User: What is the target?

Expert: It is a DUF4258 domain-containing protein from Rhodospirillaceae, possibly just one domain of it. The binder is a 122-residue nanobody.

User: Here are the sequences.

Target: MARRNVPTPIFPAHTKRLHALVSAHDCGFKYTFHALEEMTKADILRNDVEYVLRRATVQKVEQNQFEETWNCVGSDMDERRLEIVVVAYEREIKIKIITAWVRRP

Starting nanobody: DVQLVESGGGSVQAGGSLRLSCAASGRTRWADEEAWFRQAPGKEREFVVAIDWHRGRTSYADSVKGRFTISVDNAKDTVYLQMNSLKPEDTAVYYCAAQGWDLPQNEEKLYWGLGTQVTVSS

Predicted structure:
Amino acid sequence: MARRNVPTPIFPAHTKRLHALVSAHDCGFKYTFHALEEMTKADILRNDVEYVLRRATVQKVEQNQFEETWNCVGSDMDERRLEIVVVAYEREIKIKIITAWVRRP
Amino acid sequence: DVQLVESGGGSVQAGGSLRLSCAASGRTRWADEEAWFRQAPGKEREFVVAIDWHRGRTSYADSVKGRFTISVDNAKDTVYLQMNSLKPEDTAVYYCAAQGWDLPQNEEKLYWGLGTQVTVSS
């Protein structure tokens, strides 16, 4: 019997919505200045983010006083585990990248 | 269109203070986030600080934390950078930047000012 990853809360409905959004034709990706700074520190490229988000699972959904954020977790092409915090604008077919980092095991 | 005009640069002795201003004209409501970057001679442009225009959330580069403070005056559509305890290493051209989403065009917009010189003498 193959052991899978330790169970982590996942959000299947949000994950499906994420994949539908980022796979849409002309999905717009917006990066905050904070996200770009954190990505530079971790050598995360925009293409890495897009690759991961098409395959990620949503593992946290939070409300703050301004917006709902999704923490999306997945592997890039170098098998690094990335966590990417996003805001989805499904009606506008765009996604805002709030921050990204390489997860530790 | 948005135009960004920096002011408040100048020369100061180490340990001194300066306040930079970034005034926006045109459709400032396009900007979701404004930031300051700086570029010293012979170096790449580096991030200094960003602020969410509507929510006030800030993010500072480690090199300026505790010394620099960003603030906004919504009535004047102006962003300020208060720079205290200045060091010679802070000498650079400081650029204001604004980033937002143009919903009718479904397009990210990014605007840069022309820059203002800050010189810190030992």
């Amino acid at each position: 019997m193959a052991r899978r990853n330790v169970p982590t809360p996942i959000f299947p409905a949000h994950t499906k919505r994420l994949h539908a959004l980022v796979s849409a034709h002309d999905c717009g990706f917006k990066y905050t200045f904070h996200a770009l700074e954190e990505m530079t520190k971790a050598d995360i490229l925009r293409n890495d983010v897009e690759y991961v988000l098409r395959r990620a699972t949503v593992q946290k959904v939070e409300q703050n006083q301004f917006e709902e954020t999704w923490n999306c977790v997945g592997s890039d092409m170098d098998e690094r585990r990335l966590e990417i915090v996003v805001v989805a604008y499904e009606r506008e077919i765009k996604i805002k990248i709030i921050t990204a980092w390489v997860r530790r095991p | 269109d948005v135009q960004l005009v920096e002011s408040g640069g100048g020369s100061v002795q180490a340990g001194g203070s300066l306040r930079l201003s970034c005034a926006a004209s045109g459709r400032t409501r396009w900007a979701d986030e404004e930031a300051w970057f700086r570029q010293a001679p012979g170096k790449e442009r580096e991030f200094v600080v960003a602020i969410d225009w509507h929510r006030g959330r800030t993010s500072y580069a480690d090199s300026v934390k505790g010394r620099f403070t960003i603030s906004v005056d919504n009535a004047k559509d102006t962003v300020y950078l208060q720079m205290n305890s200045l060091k010679p290493e802070d000498t650079a051209v400081y650029y204001c930047a604004a980033q937002g989403w143009d919903l009718p065009q479904n397009e990210e917009k990014l605007y840069w000012g022309l820059g203002t010189q800050v010189t810190v003498s030992s």

Where is the site?

Expert: On the target, it spans a strand from Gly28 to Thr32, helical Phe33, His34, Leu36 and Glu37, loop residues Phe66 and Glu67, and another strand bearing Lys94, Lys96 and Ile98. Numbering is sequential along each chain, with no antibody scheme. All structures and binding changes here are computed, not measured.

User: Is the predicted effect of A97W+N106Y on affinity positive, negative or null?

Expert: Negative. Binder Ala97 in CDR3 rests against target Phe33, while binder Asn106 only grazes the target. The candidate has no reliable pose, so crowding by the larger rings is only a guess. The starting sequence remains the working design.

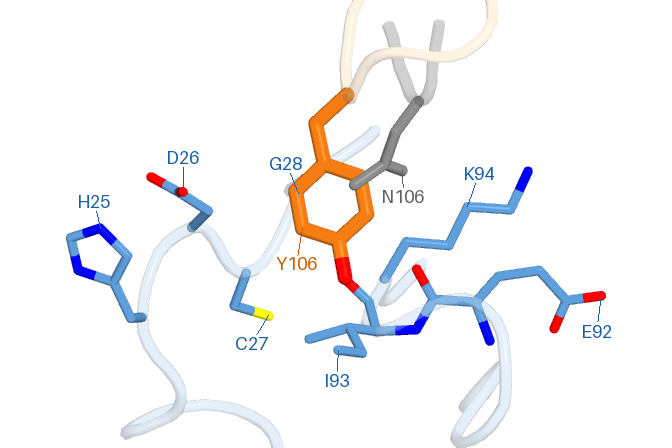
N106Y overlaid on the earlier pose near target Asp26, Glu92 and Lys94, with the old side chain gray, the new one orange and target residues blue. These views use one predicted model apiece and draw its polar contacts as dashes; the text follows the consensus of the predictions, so the two can differ.

User: Hypothetically, would R55N+E108Q make binding worse or better?

Expert: Much better, by prediction, and this becomes the working design. In CDR2, Asn55 keeps arginine's contact with target Phe66 and swaps a salt bridge to target Glu67 for a hydrogen bond. In CDR3, Gln108 hydrogen-bonds to the backbone of target Tyr31, whereas glutamate lay against target Lys30. Binder Asp52 also gains a salt bridge to target Lys96, though binder Ser59 loses a hydrogen bond. Neither replacement can be credited alone.

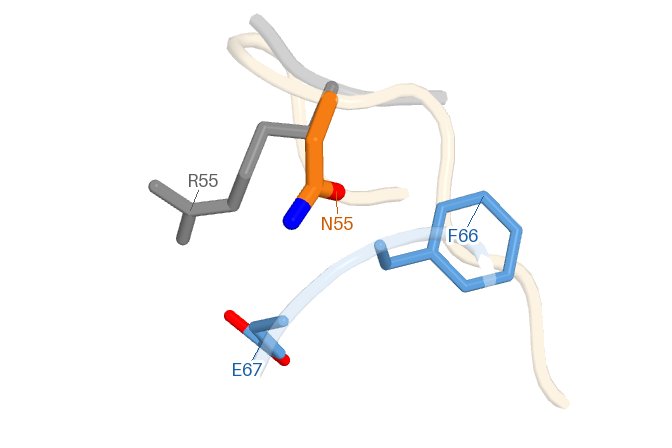
R55N beside target Phe66 and Glu67, with the old binder overlaid on the new pose.

User: What happens to binding with Q99L+G100A?

Expert: It is predicted to improve, and both replacements carry forward. Gln99 in CDR3 touched target Phe33 and hydrogen-bonded to the backbone of target Tyr31. Leucine gives up that bond but nestles against target Thr32, Phe33 and Leu36, a largely nonpolar patch that plausibly suits it. Binder position 100 makes no lasting contact either way, though alanine might stiffen the loop.

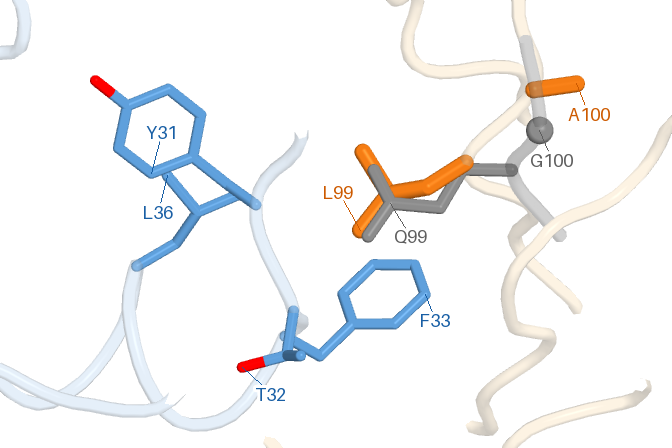
Q99L+G100A with target Tyr31, Thr32, Phe33 and Leu36.

User: Is R57F+W101M expected to enhance or reduce affinity?

Expert: It is expected to reduce it. In CDR2, phenylalanine keeps Arg57's contact with target Phe66 but loses its salt bridge to target Glu67. In CDR3, Trp101 covers target Gly28, Lys30 and Lys94, while the narrower methionine reaches only Lys30. Either loss could matter.

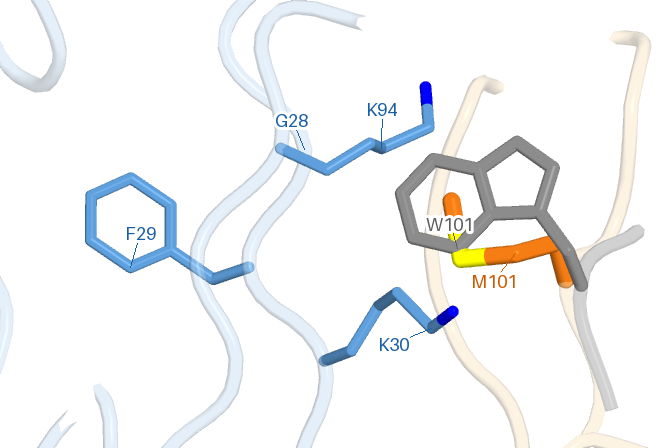
W101M with target Gly28, Lys30 and Lys94.

User: Is the computed effect of D32Q+R57H positive, negative or null?

Expert: Negative. Gln32 in CDR1 still touches target Lys30, and binder His57 still touches target Phe66. However, the salt bridges to target Lys30 and Glu67 both disappear, a likely cost of removing the charges.

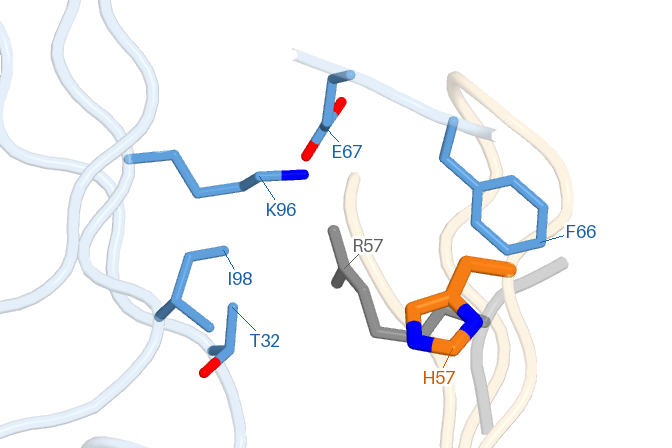
R57H with target Phe66, Glu67 and Lys96.

User: Would R57E+L99Y bind worse or better?

Expert: Far worse, in the prediction. Binder Glu57 has the same charge as target Glu67, so the salt bridge goes. Binder Tyr99 keeps target Phe33 but loses Thr32 and Leu36, suggesting that a large polar ring fits less well than leucine.

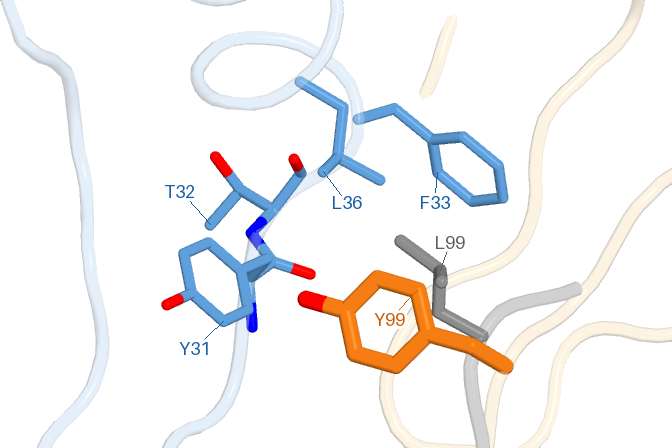
L99Y with target Thr32, Phe33 and Leu36.

User: How does binding respond to A35M+R57I?

Expert: It is predicted to deteriorate sharply. Binder Ile57 cannot form the salt bridge to target Glu67. Met35 in CDR1 touches target Phe33 as alanine does, but binder Glu33 and Ala97 stop packing against that ring, perhaps because the longer side chain displaces it.

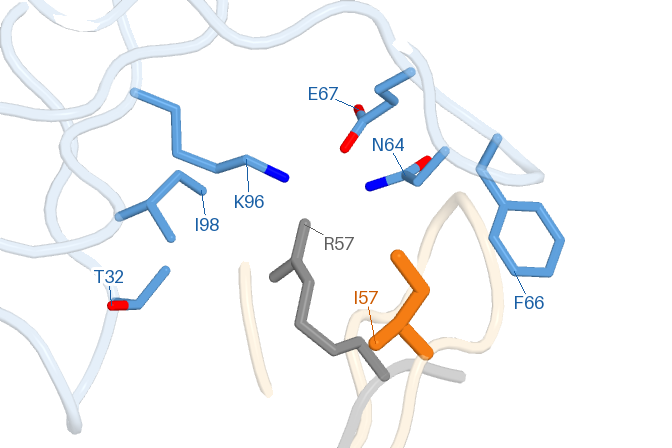
R57I with target Phe66, Glu67 and Ile98.

User: Is D32E+R57Y expected to be enhancing or reducing?

Expert: Expected to be reducing. Binder Glu32 preserves the salt bridge to target Lys30, whereas binder Tyr57 touches target Phe66 without bridging to Glu67. That points toward the missing arginine, without proving it responsible.

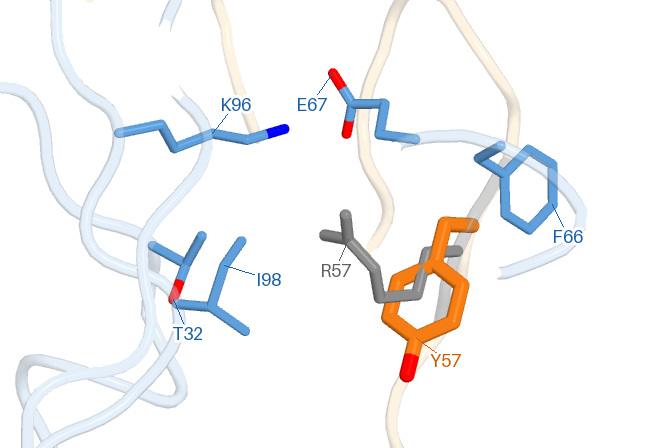
R57Y with target Phe66, Glu67 and Lys96.

User: Is the modelled effect of E33D+N55V positive, negative or null?

Expert: Positive, making this the working design. Like glutamate, Asp33 in CDR1 contacts target Thr32 and Phe33 and hydrogen-bonds to the Phe33 backbone. Binder Asn55 by now touches only target Phe66, while valine lies against both Phe66 and Glu67. Binder Ser59 also regains its hydrogen bond to target His34. The shorter acid and compact valine may together allow a closer fit.

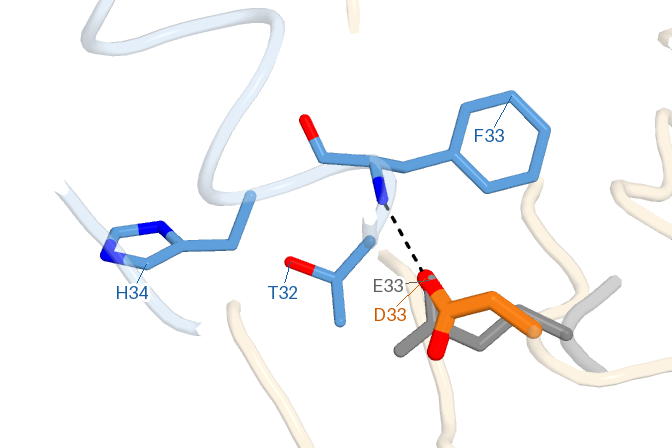
E33D with target Thr32, Phe33 and His34.

User: Hypothetically, would V55L+A97L make binding worse or better?

Expert: Much worse, as modelled. Binder Leu55 keeps target Glu67 but trades Phe66 for Ile98, and binder Arg57 loses its salt bridge. Binder Leu97 touches only target Phe33, as alanine does. The added bulk may unsettle the fit.

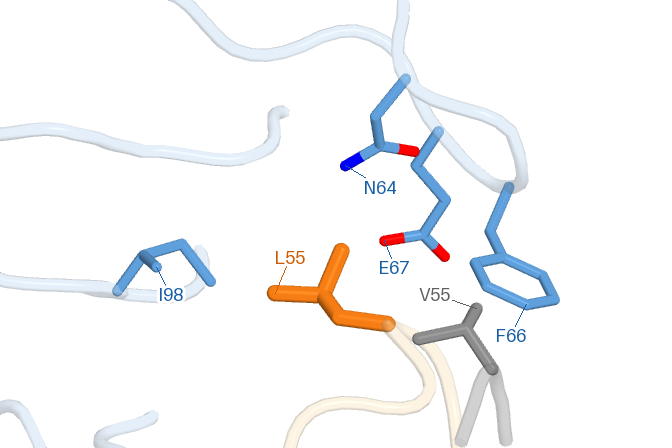
V55L with target Phe66, Glu67 and Ile98.

User: What happens with R57E+N106I?

Expert: Predicted binding falls steeply. No dependable pose emerges, so the new contacts are unknown. Binder Asn106 is peripheral, while reversing Arg57's charge would plausibly turn attraction to target Glu67 into repulsion.

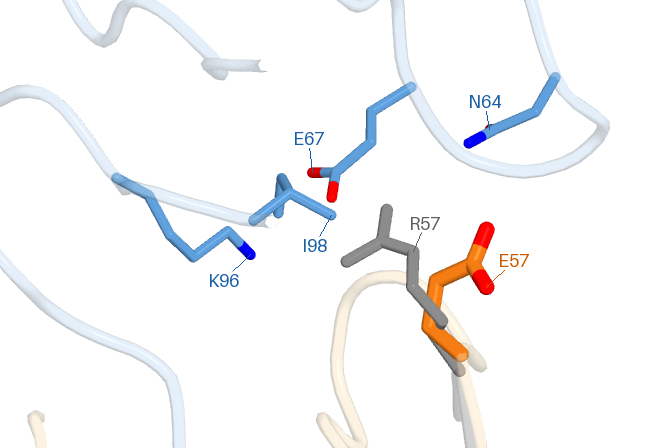
R57E overlaid on the earlier pose near target Glu67 and Lys96.

User: Should A35L+V55E enhance or reduce affinity?

Expert: It is expected to reduce it greatly. Binder Glu55 loses valine's packing and puts a negative charge beside target Glu67, whose salt bridge with binder Arg57 disappears. Binder Leu35 still meets target Phe33, but binder Asp33 no longer packs there. Repulsion and crowding may both contribute.

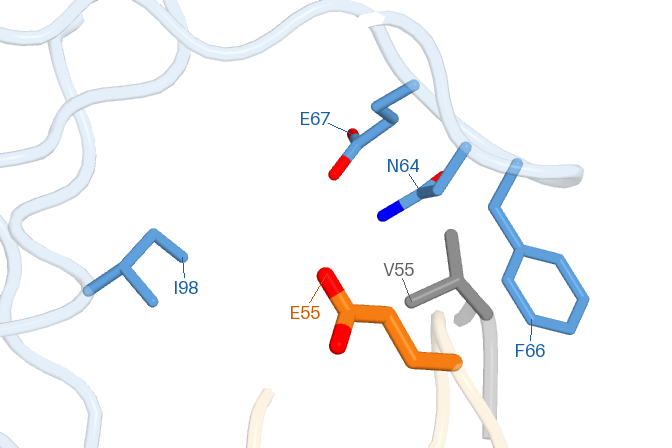
V55E with target Phe66 and Glu67.

User: Is the predicted effect of E34Y+R57Y positive, negative or null?

Expert: Strongly negative. Position 34 in CDR1 only brushes target Phe33 with either side chain. Binder Tyr57 touches target Ile98 in place of the Glu67 salt bridge, and binder Leu99 loses target Leu36. The new ring apparently does not compensate.

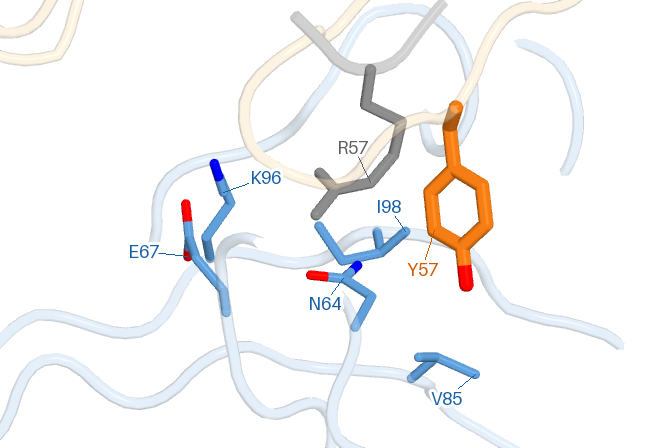
R57Y with target Glu67, Lys96 and Ile98.

User: Would A35V+R57Q bind worse or better?

Expert: Far worse, by prediction, and the pose is too uncertain to read. Binder Val35 would add bulk beside target Phe33, and binder Gln57 lacks the charge to pair with target Glu67, but these are only possible causes.

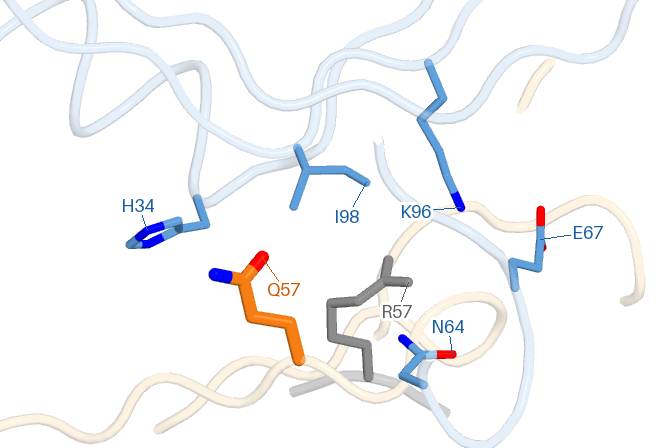
R57Q with target Glu67, Lys96 and Ile98.

User: What happens to binding with D32E+Q108E?

Expert: It is predicted to deteriorate greatly. Binder Glu108 keeps glutamine's contacts with target Lys30 and Tyr31 and even adds a salt bridge to target Arg46. Binder Glu32, however, loses aspartate's hold on target Lys30. Since D32E keeps that bridge in an earlier candidate, the contacts do not fully explain the drop.

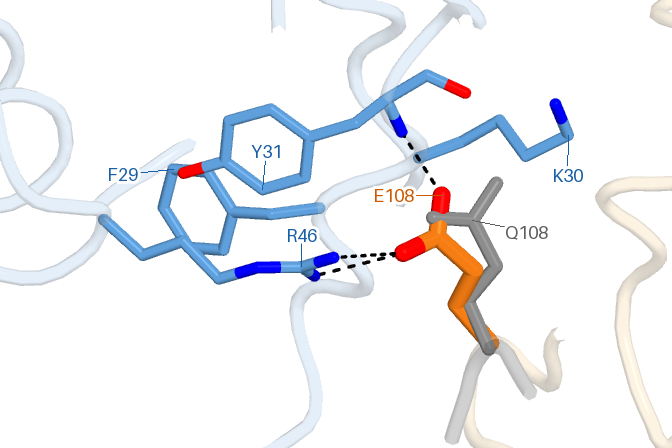
Q108E with target Lys30, Tyr31 and Arg46.

User: Is D52N+L99W expected to be enhancing or reducing?

Expert: Expected to be strongly reducing, with no trustworthy pose. In CDR2, Asn52 lacks the charge that pairs Asp52 with target Lys96, and tryptophan may be too large for binder Leu99's place by target Phe33 and Leu36.

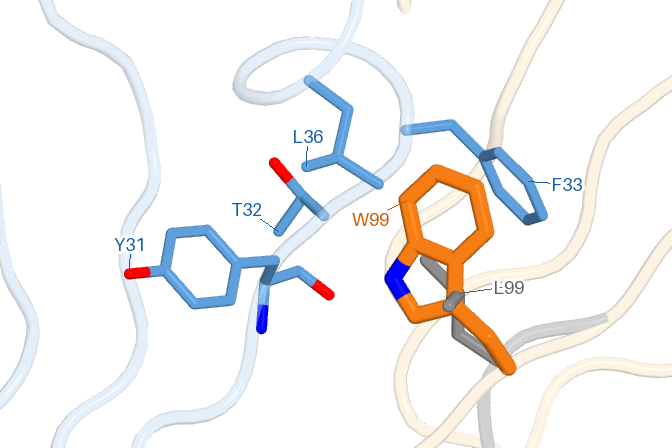
L99W overlaid on the earlier pose near target Thr32, Phe33 and Leu36.

User: Is the computed effect of D33G+L99Y positive, negative or null?

Expert: Strongly negative, and the pose is unresolved. Glycine removes the binder side chain beside target Thr32 and Phe33, while tyrosine at binder position 99 may disturb leucine's fit on the same patch.

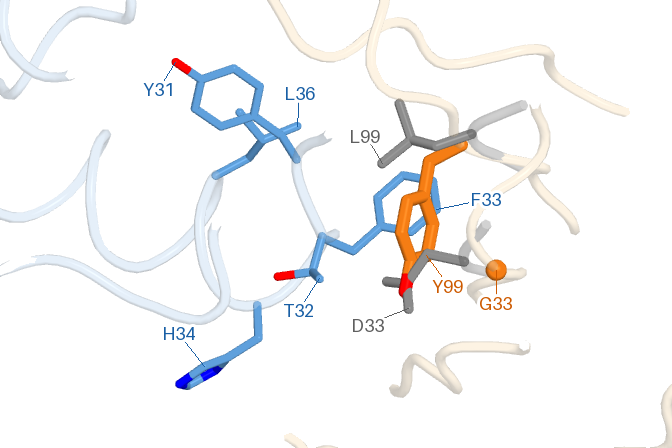
L99Y+D33G overlaid on the earlier pose near target Thr32, Phe33 and Leu36.

User: Which design comes out best overall?

Expert: The one carrying E33D+R55V+Q99L+G100A+E108Q. It has a confidently modelled interface and is predicted to bind far better than the start.

Final nanobody: DVQLVESGGGSVQAGGSLRLSCAASGRTRWADDEAWFRQAPGKEREFVVAIDWHVGRTSYADSVKGRFTISVDNAKDTVYLQMNSLKPEDTAVYYCAALAWDLPQNEQKLYWGLGTQVTVSS

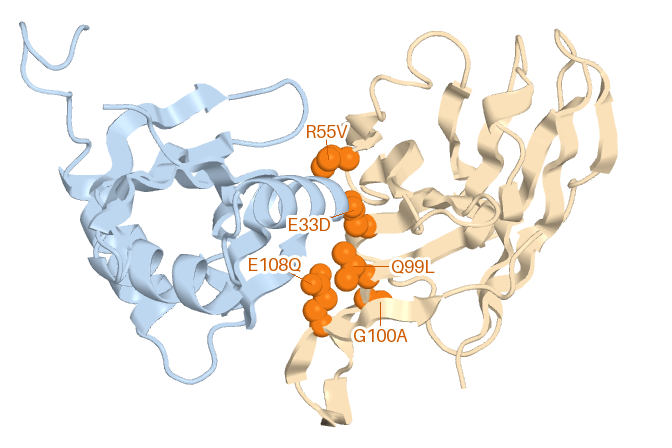
The final complex, with the target pale blue, the binder pale orange and side chains differing from the start as orange spheres.

User: What does this target want from a binder?

Expert: The predictions favor a close nonpolar fit around target Phe33, supplied by binder Ala35, Phe37, Ala97, Leu99 and Leu110, with binder Asp33 bonding to its backbone. Along the target strand, they favor binder Asp32 pairing with Lys30, Trp101 covering Gly28, Lys30 and Lys94, and neutral Gln108 bonding to the Tyr31 backbone. In CDR2, they favor compact Val55 against target Phe66, Arg57 paired with target Glu67, and Asp52 paired with target Lys96.

They disfavor anything larger than alanine at binder positions 35 and 97, aromatic rings at 99, leucine or an acid at 55, and every tested substitute for Arg57. Because replacements always come in pairs, these preferences are inferences, best supported where a pattern recurs.